Interviewer: What surface of the target does this nanobody cover?

Designer: The target is a methylated-DNA-[protein]-cysteine S-methyltransferase DNA binding domain-containing protein from Acidobacteriota. The nanobody lies mainly across a loop bearing a proline and a phenylalanine, the end of a helix, and the tail of the chain shown. All structures and changes in binding here are computed, and none has been checked by measurement.

Interviewer: The target sequence is: MKALRLPSEALAERIREAVRRVPAGFVATYGDIARAVHPRCSPRQVGWALRRAPDGLGLPWHRILAAGGRIALPGEAGLEQRMRLETEGVRFAGRRVRIEEHRYQEL

The starting nanobody is: QVQLQESGGGLVQPGGSLRLSCAASGSIDNIKAVGWYRQAPGKQREPVAISNYRGIPDYAEPVKGRFTISRDNAQNKVYLQMNSLKPEDTAVYYCWLRLFGAGRSSWGQGTQVTVSS

Computed backbone of the complex, before any changes:
């Protein structure tokens, strides 16, 4: 049995700060962000914080990927994510980002 | 093997300007990105300005509009023009470089920038 825990506003802002650190041409996984945040959070909380970000923040949400370089967003949102990444020089193999080439290691 | 050497740091009054320079040498074919990080006392090192191999710059929010990254490809130098400096810009500034295919990034030794009255 588990209790559902949404991130606090302070935690959500720490998540968004970590995401802002990922520069153009690089990517990170939700897990990478979760491990970089203190106190450590879950990848699900990362996704939740990004979804709730105010529209005017300019967060590079598109640089955050599921495990193995997969775009988890469906439909047109996933297409937009791919297009933004390709514009920044991020390379794909099929549907997955070549994550070993683009992973940001300075979180 | 890449070596990076920063210069141009110093003491400056608020509102002033500095230009940092980073000389890159060694095996620097296939540069994926170059740029600048900074670390203030008691804080985590953070990105300031990064230019990827397509020339797309990325700036930290607190420095947008005030700092400009540029490159001189012929001399293998990277510059950071810092205008309208504020006390909160005080930090050690590090040159940073990532090559395609490299397992790790390369870092310079750092240059101190101090903005104080």
């Amino acid at each position: 049995m588990k209790a559902l825990r949404l991130p606090s506003e302070a935690l959500a802002e720490r998540i968004r700060e970590a995401v802002r650190r990922v520069p153009a041409g690089f990517v990170a996984t939700y897990g990478d962000i979760a491990r970089a945040v203190h106190p450590r959070c879950s990848p699900r909380q990362v996704g939740w914080a990004l979804r709730r970000a105010p529209d005017g923040l300019g967060l590079p949400w598109h640089r955050i990927l599921a495990a193995g370089g997969r775009i988890a967003l469906p439909g047109e949102a996933g297409l937009e994510q791919r297009m933004r990444l390709e514009t920044e020089g991020v390379r794909f193999a099929g549907r997955r980002v070549r994550i070993e080439e683009h992973r940001y290691q300075e979180l | 093997q890449v070596q990076l050497q920063e210069s141009g740091g110093g003491l400056v009054q608020p509102g002033g300007s500095l230009r940092l320079s980073c000389a890159a040498s060694g095996s620097i074919d296939n540069i994926k990105a170059v740029g600048w990080y900074r670390q203030a006392p008691g804080k985590q090192r953070e990105p300031v300005a990064i230019s990827n191999y397509r020339g797309i710059p990325d700036y930290a929010e607190p420095v947008k509009g005030r700092f400009t990254i540029s490159r001189d490809n012929a001399q293998n130098k990277v510059y950071l023009q810092m205008n309208s400096l504020k006390p909160e810009d005080t930090a050690v500034y590090y040159c940073w470089l990532r090559l395609f295919g490299a397992g790790r990034s390369s870092w310079g030794q750092g240059t101190q920038v101090t903005v104080s009255s």

Numbering is sequential along each chain, with no antibody scheme. What happens on mutating the binder's arginine 54 to serine?

Designer: Arg54, in CDR2, hydrogen-bonds to the backbone of target Glu86 and Thr87 and rests against Gly89. The mutation is predicted to leave binding about the same, so it is not kept. Serine cannot be placed reliably, but the result suggests that arginine's bonds bring little net benefit.

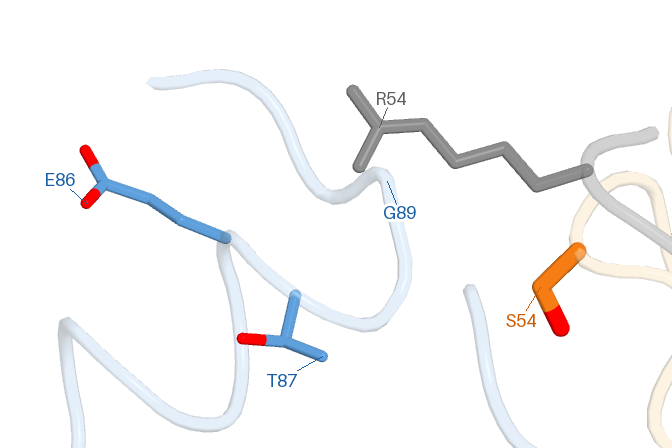
Arginine 54 to serine, with the old side chain in gray, the new one in orange, and target Glu86, Thr87 and Gly89 in blue. Throughout, dashed lines are the polar contacts of just the one model drawn; the discussion ignores those that don't recur across predictions.

Interviewer: What about isoleucine 50 to aspartate?

Designer: Ile50, also in CDR2, sits against target Pro23. This mutation is predicted to diminish binding. The new contacts are uncertain, though a charged group is probably a poor partner for the nonpolar proline ring.

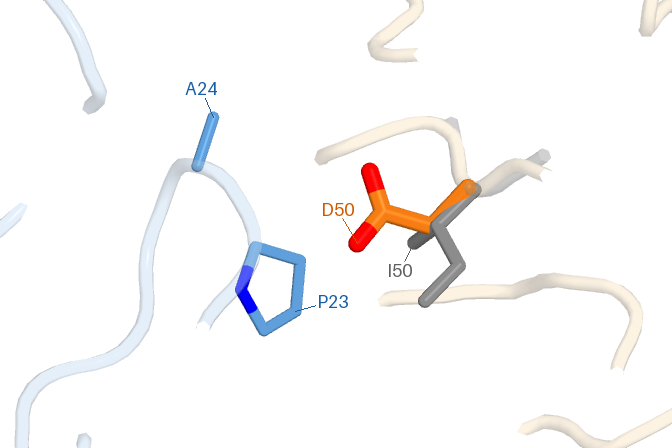
Isoleucine 50 to aspartate, overlaid on the earlier pose beside target Pro23 and Ala24.

Interviewer: And tryptophan 96 to methionine, in CDR3?

Designer: Trp96 lies against target Phe26 and Glu106 and hydrogen-bonds to the latter. Methionine is expected to diminish binding. Its placement is unresolved, but it has neither the broad ring nor the hydrogen-bond donor, and either loss could matter.

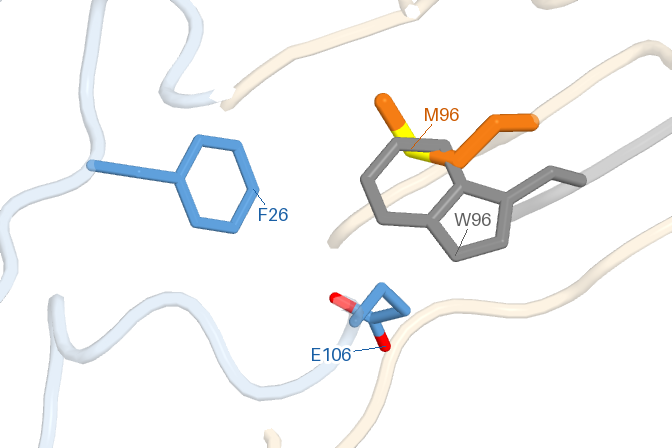
Tryptophan 96 to methionine, with target Phe26 and Glu106.

Interviewer: How does lysine 32 to leucine fare?

Designer: Lys32, in CDR1, hydrogen-bonds to the backbone of target Gly25 and touches Phe26 and His102. Leucine is predicted to boost binding, making this mutant the best design so far. Leu32 keeps only the Phe26 contact. Elsewhere, binder Arg98 gains a hydrogen bond to the backbone of target Arg103, and binder Phe100 settles against target Arg91. A nonpolar neighbor may suit Phe26 better, and the added CDR3 contacts may contribute too.

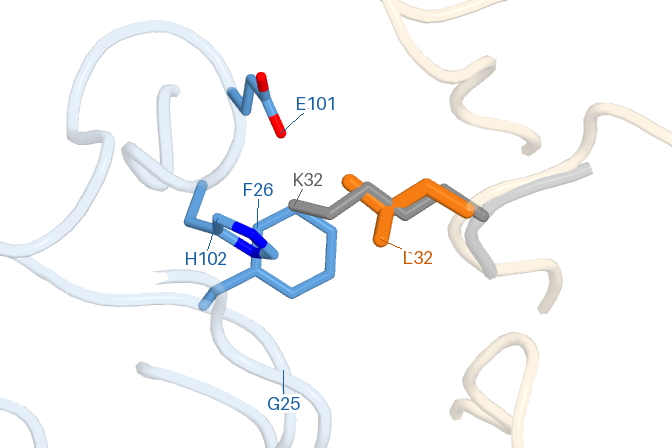
Lysine 32 to leucine, with target Gly25, Phe26, Glu101 and His102.

Interviewer: With Leu32 in place, what does aspartate 58 to serine do?

Designer: Asp58, in CDR2, touches target Pro23, hydrogen-bonds to the Ala24 backbone and forms a salt bridge with Arg63. The mutation is predicted to boost binding and is carried forward. Ser58 retains the Pro23 and Ala24 contacts without the salt bridge. Stripping water from a charge is costly, so a small neutral group may make the same backbone bond more cheaply.

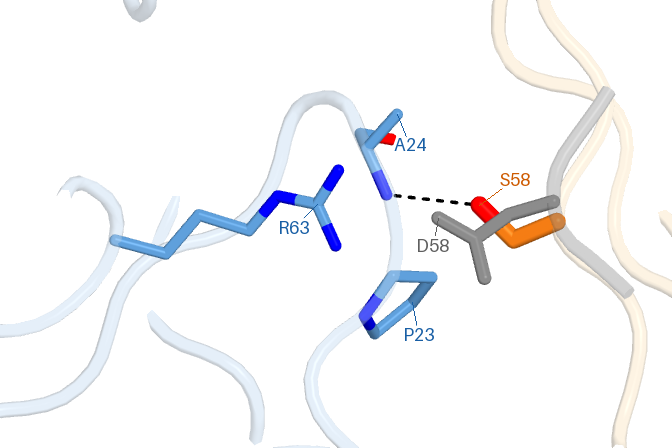
Aspartate 58 to serine, with target Pro23, Ala24 and Arg63.

Interviewer: What about serine 105 to glutamine?

Designer: The binder's Ser105, in CDR3, hydrogen-bonds to target Glu106. Glutamine is predicted to diminish binding sharply. No dependable arrangement emerges for it, and although it can also donate a hydrogen bond, it may be too long for this spacing.

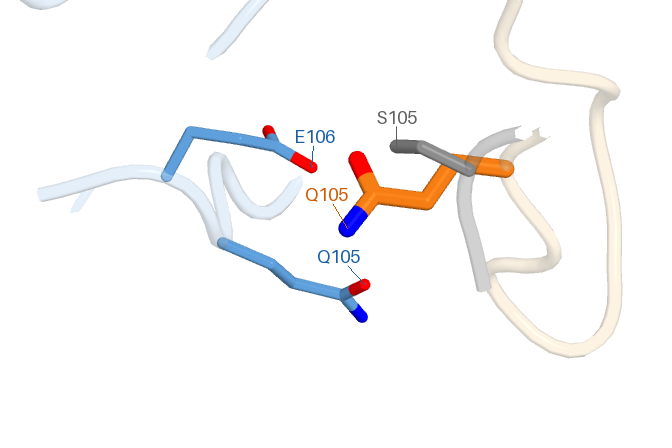
Serine 105 to glutamine, superimposed on the earlier pose near target Gln105 and Glu106.

Interviewer: And leucine 99 to phenylalanine?

Designer: Leu99, in CDR3, makes no persistent contact with the target. The mutation is predicted to diminish binding. Phenylalanine makes none either, so the contacts do not explain the result.

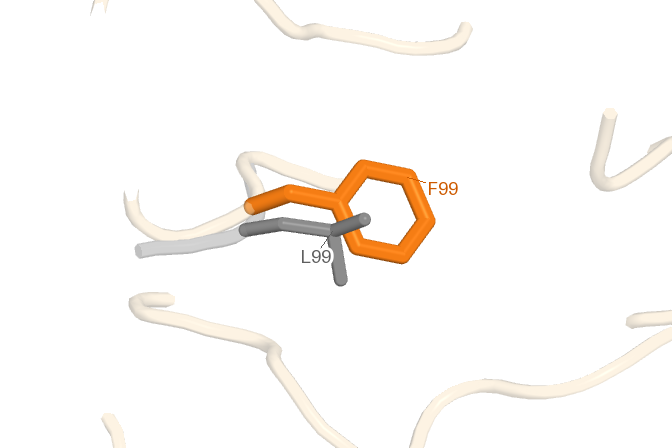
Leucine 99 to phenylalanine, with no target residue near enough to draw.

Interviewer: What comes of arginine 54 to tyrosine?

Designer: In the best design so far, Arg54 bonds to the backbone of target Glu86 and leans on Gly89. Tyrosine is predicted to diminish binding greatly. Its position is uncertain, but a wide, rigid ring may fit poorly at this helix end.

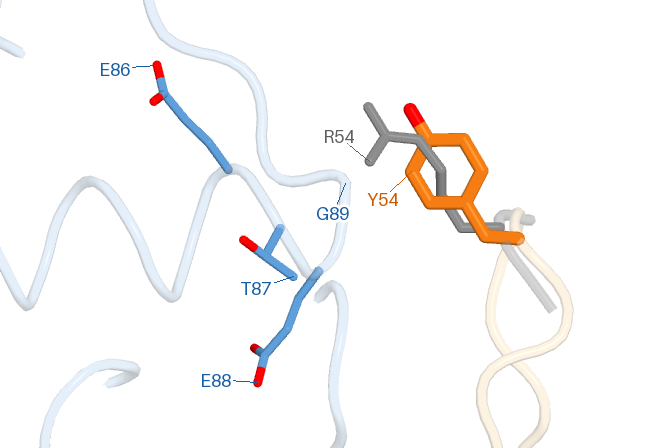
Arginine 54 to tyrosine, with target Glu86, Thr87, Glu88 and Gly89.

Interviewer: How about asparagine 52 to glutamate?

Designer: Asn52, in CDR2, touches target Ala24 and hydrogen-bonds to the backbones of both Ala24 and Glu88, bridging two segments. Predicted binding diminishes steeply with glutamate. The new geometry is unclear, but glutamate is longer, lacks the amide donor and would probably bring negative charge near Glu88.

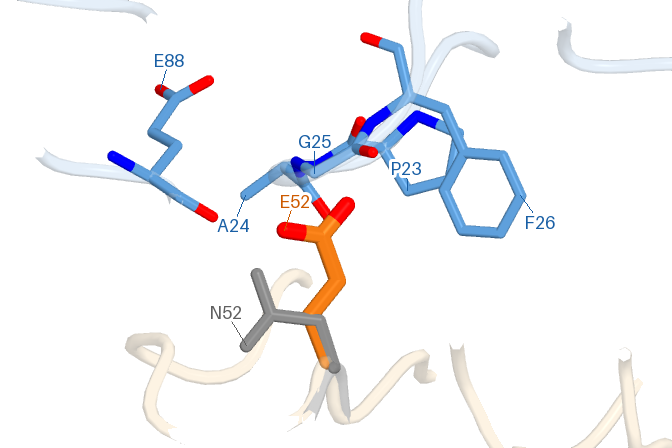
Asparagine 52 to glutamate, overlaid on the earlier pose with target Pro23 through Phe26 and Glu88.

Interviewer: What does glycine 103 to aspartate do?

Designer: The binder's Gly103, in CDR3, only grazes target Gln105. Aspartate is expected to diminish binding severely. It has no reliable placement, and so faint an original contact explains little. The loop may need glycine's flexibility or small size.

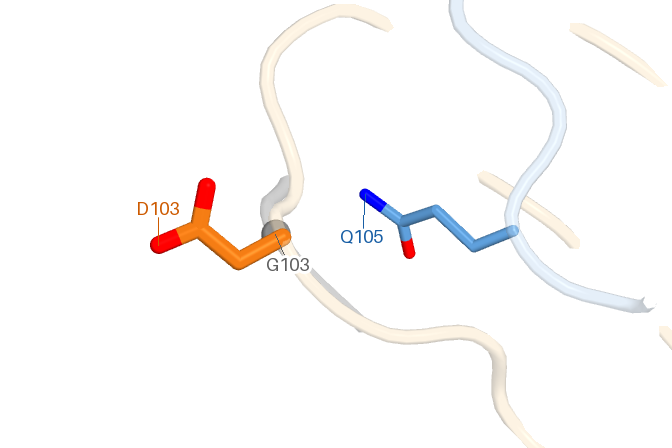
Glycine 103 to aspartate, laid over the earlier pose beside target Gln105.

Interviewer: And alanine 33 to methionine?

Designer: Ala33, in CDR1, nestles against target Phe26. The mutation is predicted to diminish binding by a wide margin. Methionine's contacts cannot be assigned, but a space that suits a methyl group probably cannot hold a long chain.

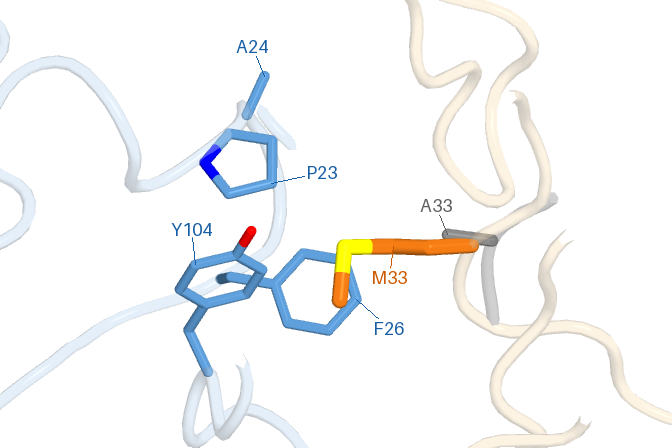
Alanine 33 to methionine, overlaid on the earlier pose with target Pro23, Ala24, Phe26 and Tyr104.

Interviewer: What comes of arginine 54 to leucine?

Designer: Arg54 still bonds to the backbone of target Glu86 and touches Gly89. Leucine is predicted to boost binding greatly, and it joins Leu32 and Ser58 in the best design so far. Leu54 simply rests on Gly89. Glycine leaves its backbone exposed, and a medium-sized nonpolar group may cover it well, where serine offers too little surface and tyrosine too much bulk.

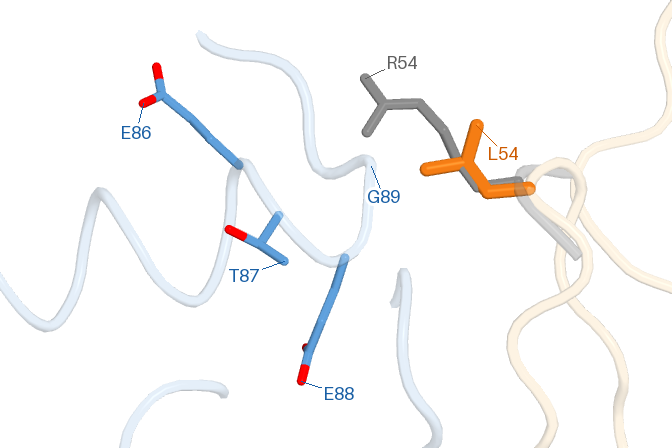
Arginine 54 to leucine, with target Glu86, Thr87, Glu88 and Gly89.

Interviewer: From there, what about serine 58 to glycine?

Designer: Ser58 touches target Pro23 and bonds to the Ala24 backbone. Removing its side chain is predicted to diminish binding sharply. Gly58 has no lasting target contact, and binder Asn52 and Ile56 also lose their hold on Ala24. Serine seems to help seat this whole stretch of CDR2.

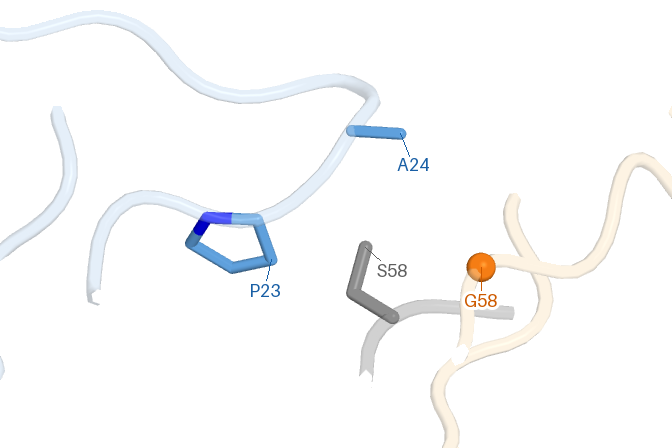
Serine 58 to glycine, with target Pro23 and Ala24.

Interviewer: And leucine 54 to asparagine?

Designer: Leu54 covers target Gly89. Asparagine is predicted to diminish binding heavily. It merely brushes target Thr87, Glu88 and Gly89, while binder Asn52 loses its bond and packing with target Ala24. Since asparagine is close to leucine in size, nonpolar character probably matters here as well as fit.

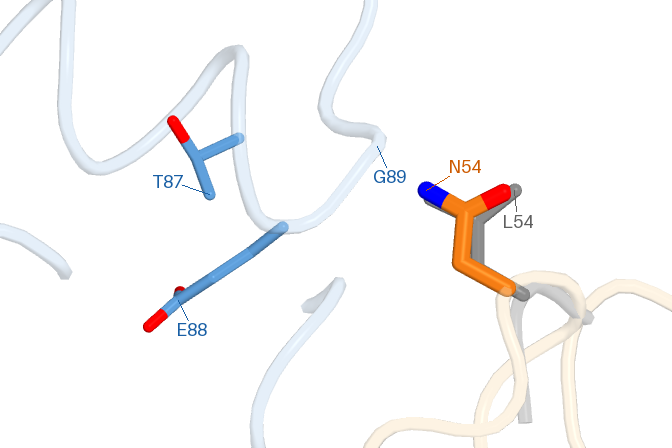
Leucine 54 to asparagine, with target Thr87, Glu88 and Gly89.

Interviewer: How does arginine 98 to proline fare?

Designer: Arg98, in CDR3, lies along target Phe26 and Gln105 and hydrogen-bonds to the backbones of Glu101 and Arg103. With proline, predicted binding is greatly diminished. The resulting contacts are uncertain, but proline cannot match arginine's reach or donate hydrogen bonds, and it may distort the loop.

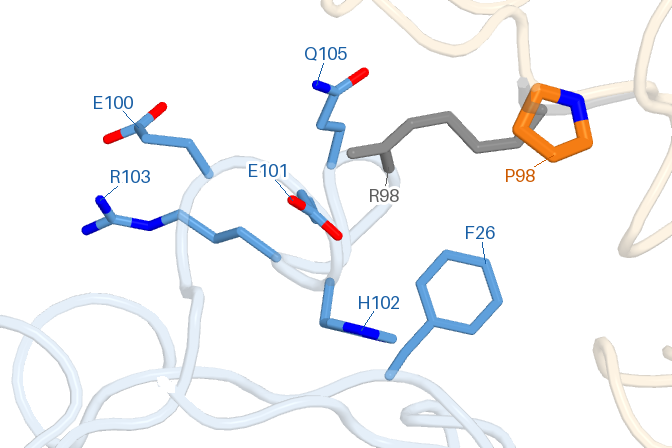
Arginine 98 to proline, superimposed on the earlier pose with target Phe26, Glu100 through Arg103, and Gln105.

Interviewer: What about tyrosine 53 to methionine?

Designer: Tyr53, in CDR2, presses on target Gly89 and hydrogen-bonds to its backbone. The mutation is predicted to diminish binding. Met53 still touches Gly89 but makes no hydrogen bond, so the missing bond, perhaps with the flat ring, is the likely cost.

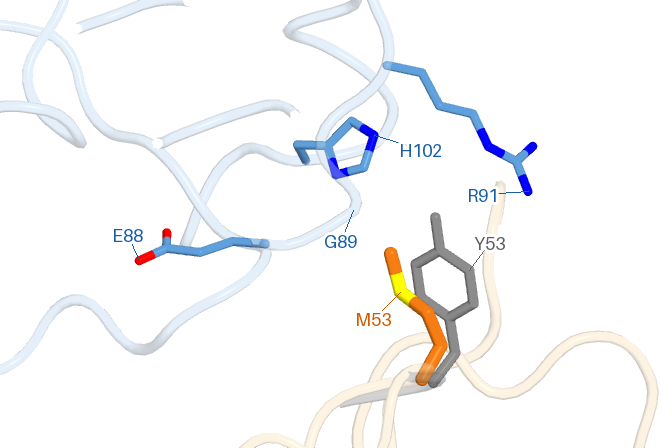
Tyrosine 53 to methionine, with target Glu88, Gly89, Arg91 and His102.

Interviewer: And phenylalanine 100 to asparagine?

Designer: The binder's Phe100, in CDR3, rests against target Arg91. Predicted binding is essentially unchanged, and phenylalanine stays. Asn100 hydrogen-bonds to Arg91 instead, apparently trading one interaction for another of similar worth.

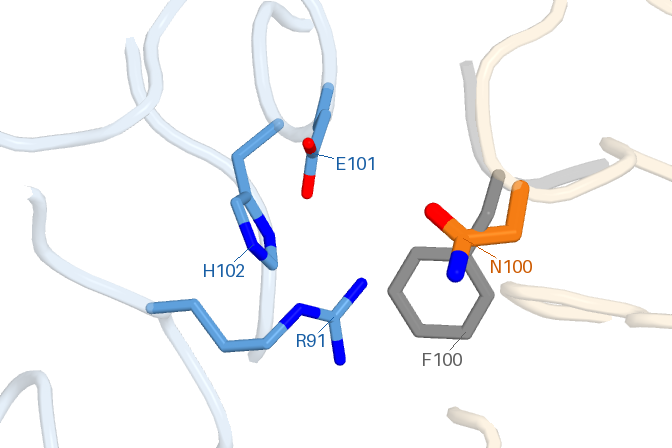
Phenylalanine 100 to asparagine, with target Arg91, Glu101 and His102.

Interviewer: What does isoleucine 50 to methionine do?

Designer: Ile50 sits against target Pro23. Methionine is predicted to diminish binding strongly. It keeps that contact and reaches target Tyr104, but binder Asn52 loses its bond and packing with target Ala24. The longer chain may nudge CDR2 out of position, outweighing the added contact.

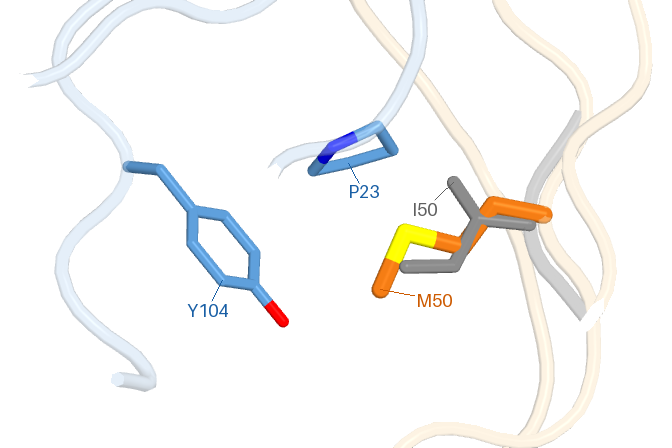
Isoleucine 50 to methionine, with target Pro23 and Tyr104.

Interviewer: Which design comes out best overall?

Designer: The one combining lysine 32 to leucine, aspartate 58 to serine and arginine 54 to leucine. It is predicted to bind far better than the start, and its interface is modelled with confidence.

Its sequence is: QVQLQESGGGLVQPGGSLRLSCAASGSIDNILAVGWYRQAPGKQREPVAISNYLGIPSYAEPVKGRFTISRDNAQNKVYLQMNSLKPEDTAVYYCWLRLFGAGRSSWGQGTQVTVSS

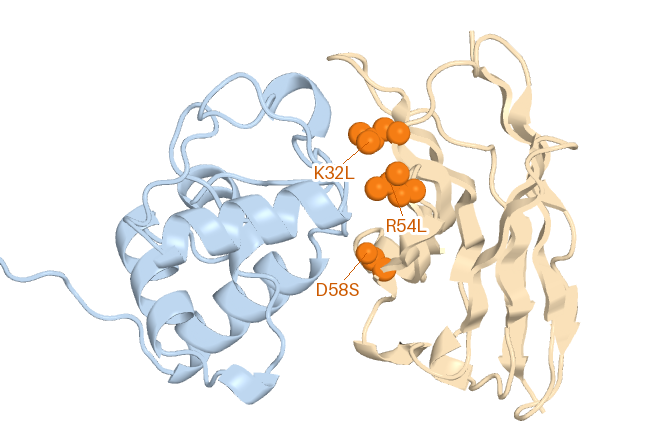
The whole final complex, with the target in pale blue, the binder in pale orange and the side chains that differ from the start as orange spheres.

Interviewer: So what does this target want from a binder?

Designer: The predictions favor close-fitting nonpolar side chains alongside hydrogen bonds to exposed target backbone. Around target Phe26, they favor a nonpolar Leu32, a small Ala33, an aromatic Trp96 and a long Arg98 that also reaches the backbone near the tail. Target Gly89 suits the binder's Tyr53 and a medium-sized nonpolar Leu54, while target Glu106 suits a short donor, Ser105.

At target Pro23 and Ala24, they favor a branched Ile50 with small, neutral hydrogen-bonding residues, Asn52 and Ser58. Every mutant seen to lose the link from Asn52 to Ala24 is predicted to bind far worse. Binder position 100 is more forgiving, accepting either phenylalanine or asparagine.

On the binder, the predictions argue against negative charge at 50, 52, 58 and 103, longer side chains at 33, 50 and 105, and tyrosine or asparagine at 54. They also disfavor trading the rings at 53 and 96 for methionine, or placing glycine at 58, proline at 98 or phenylalanine at 99.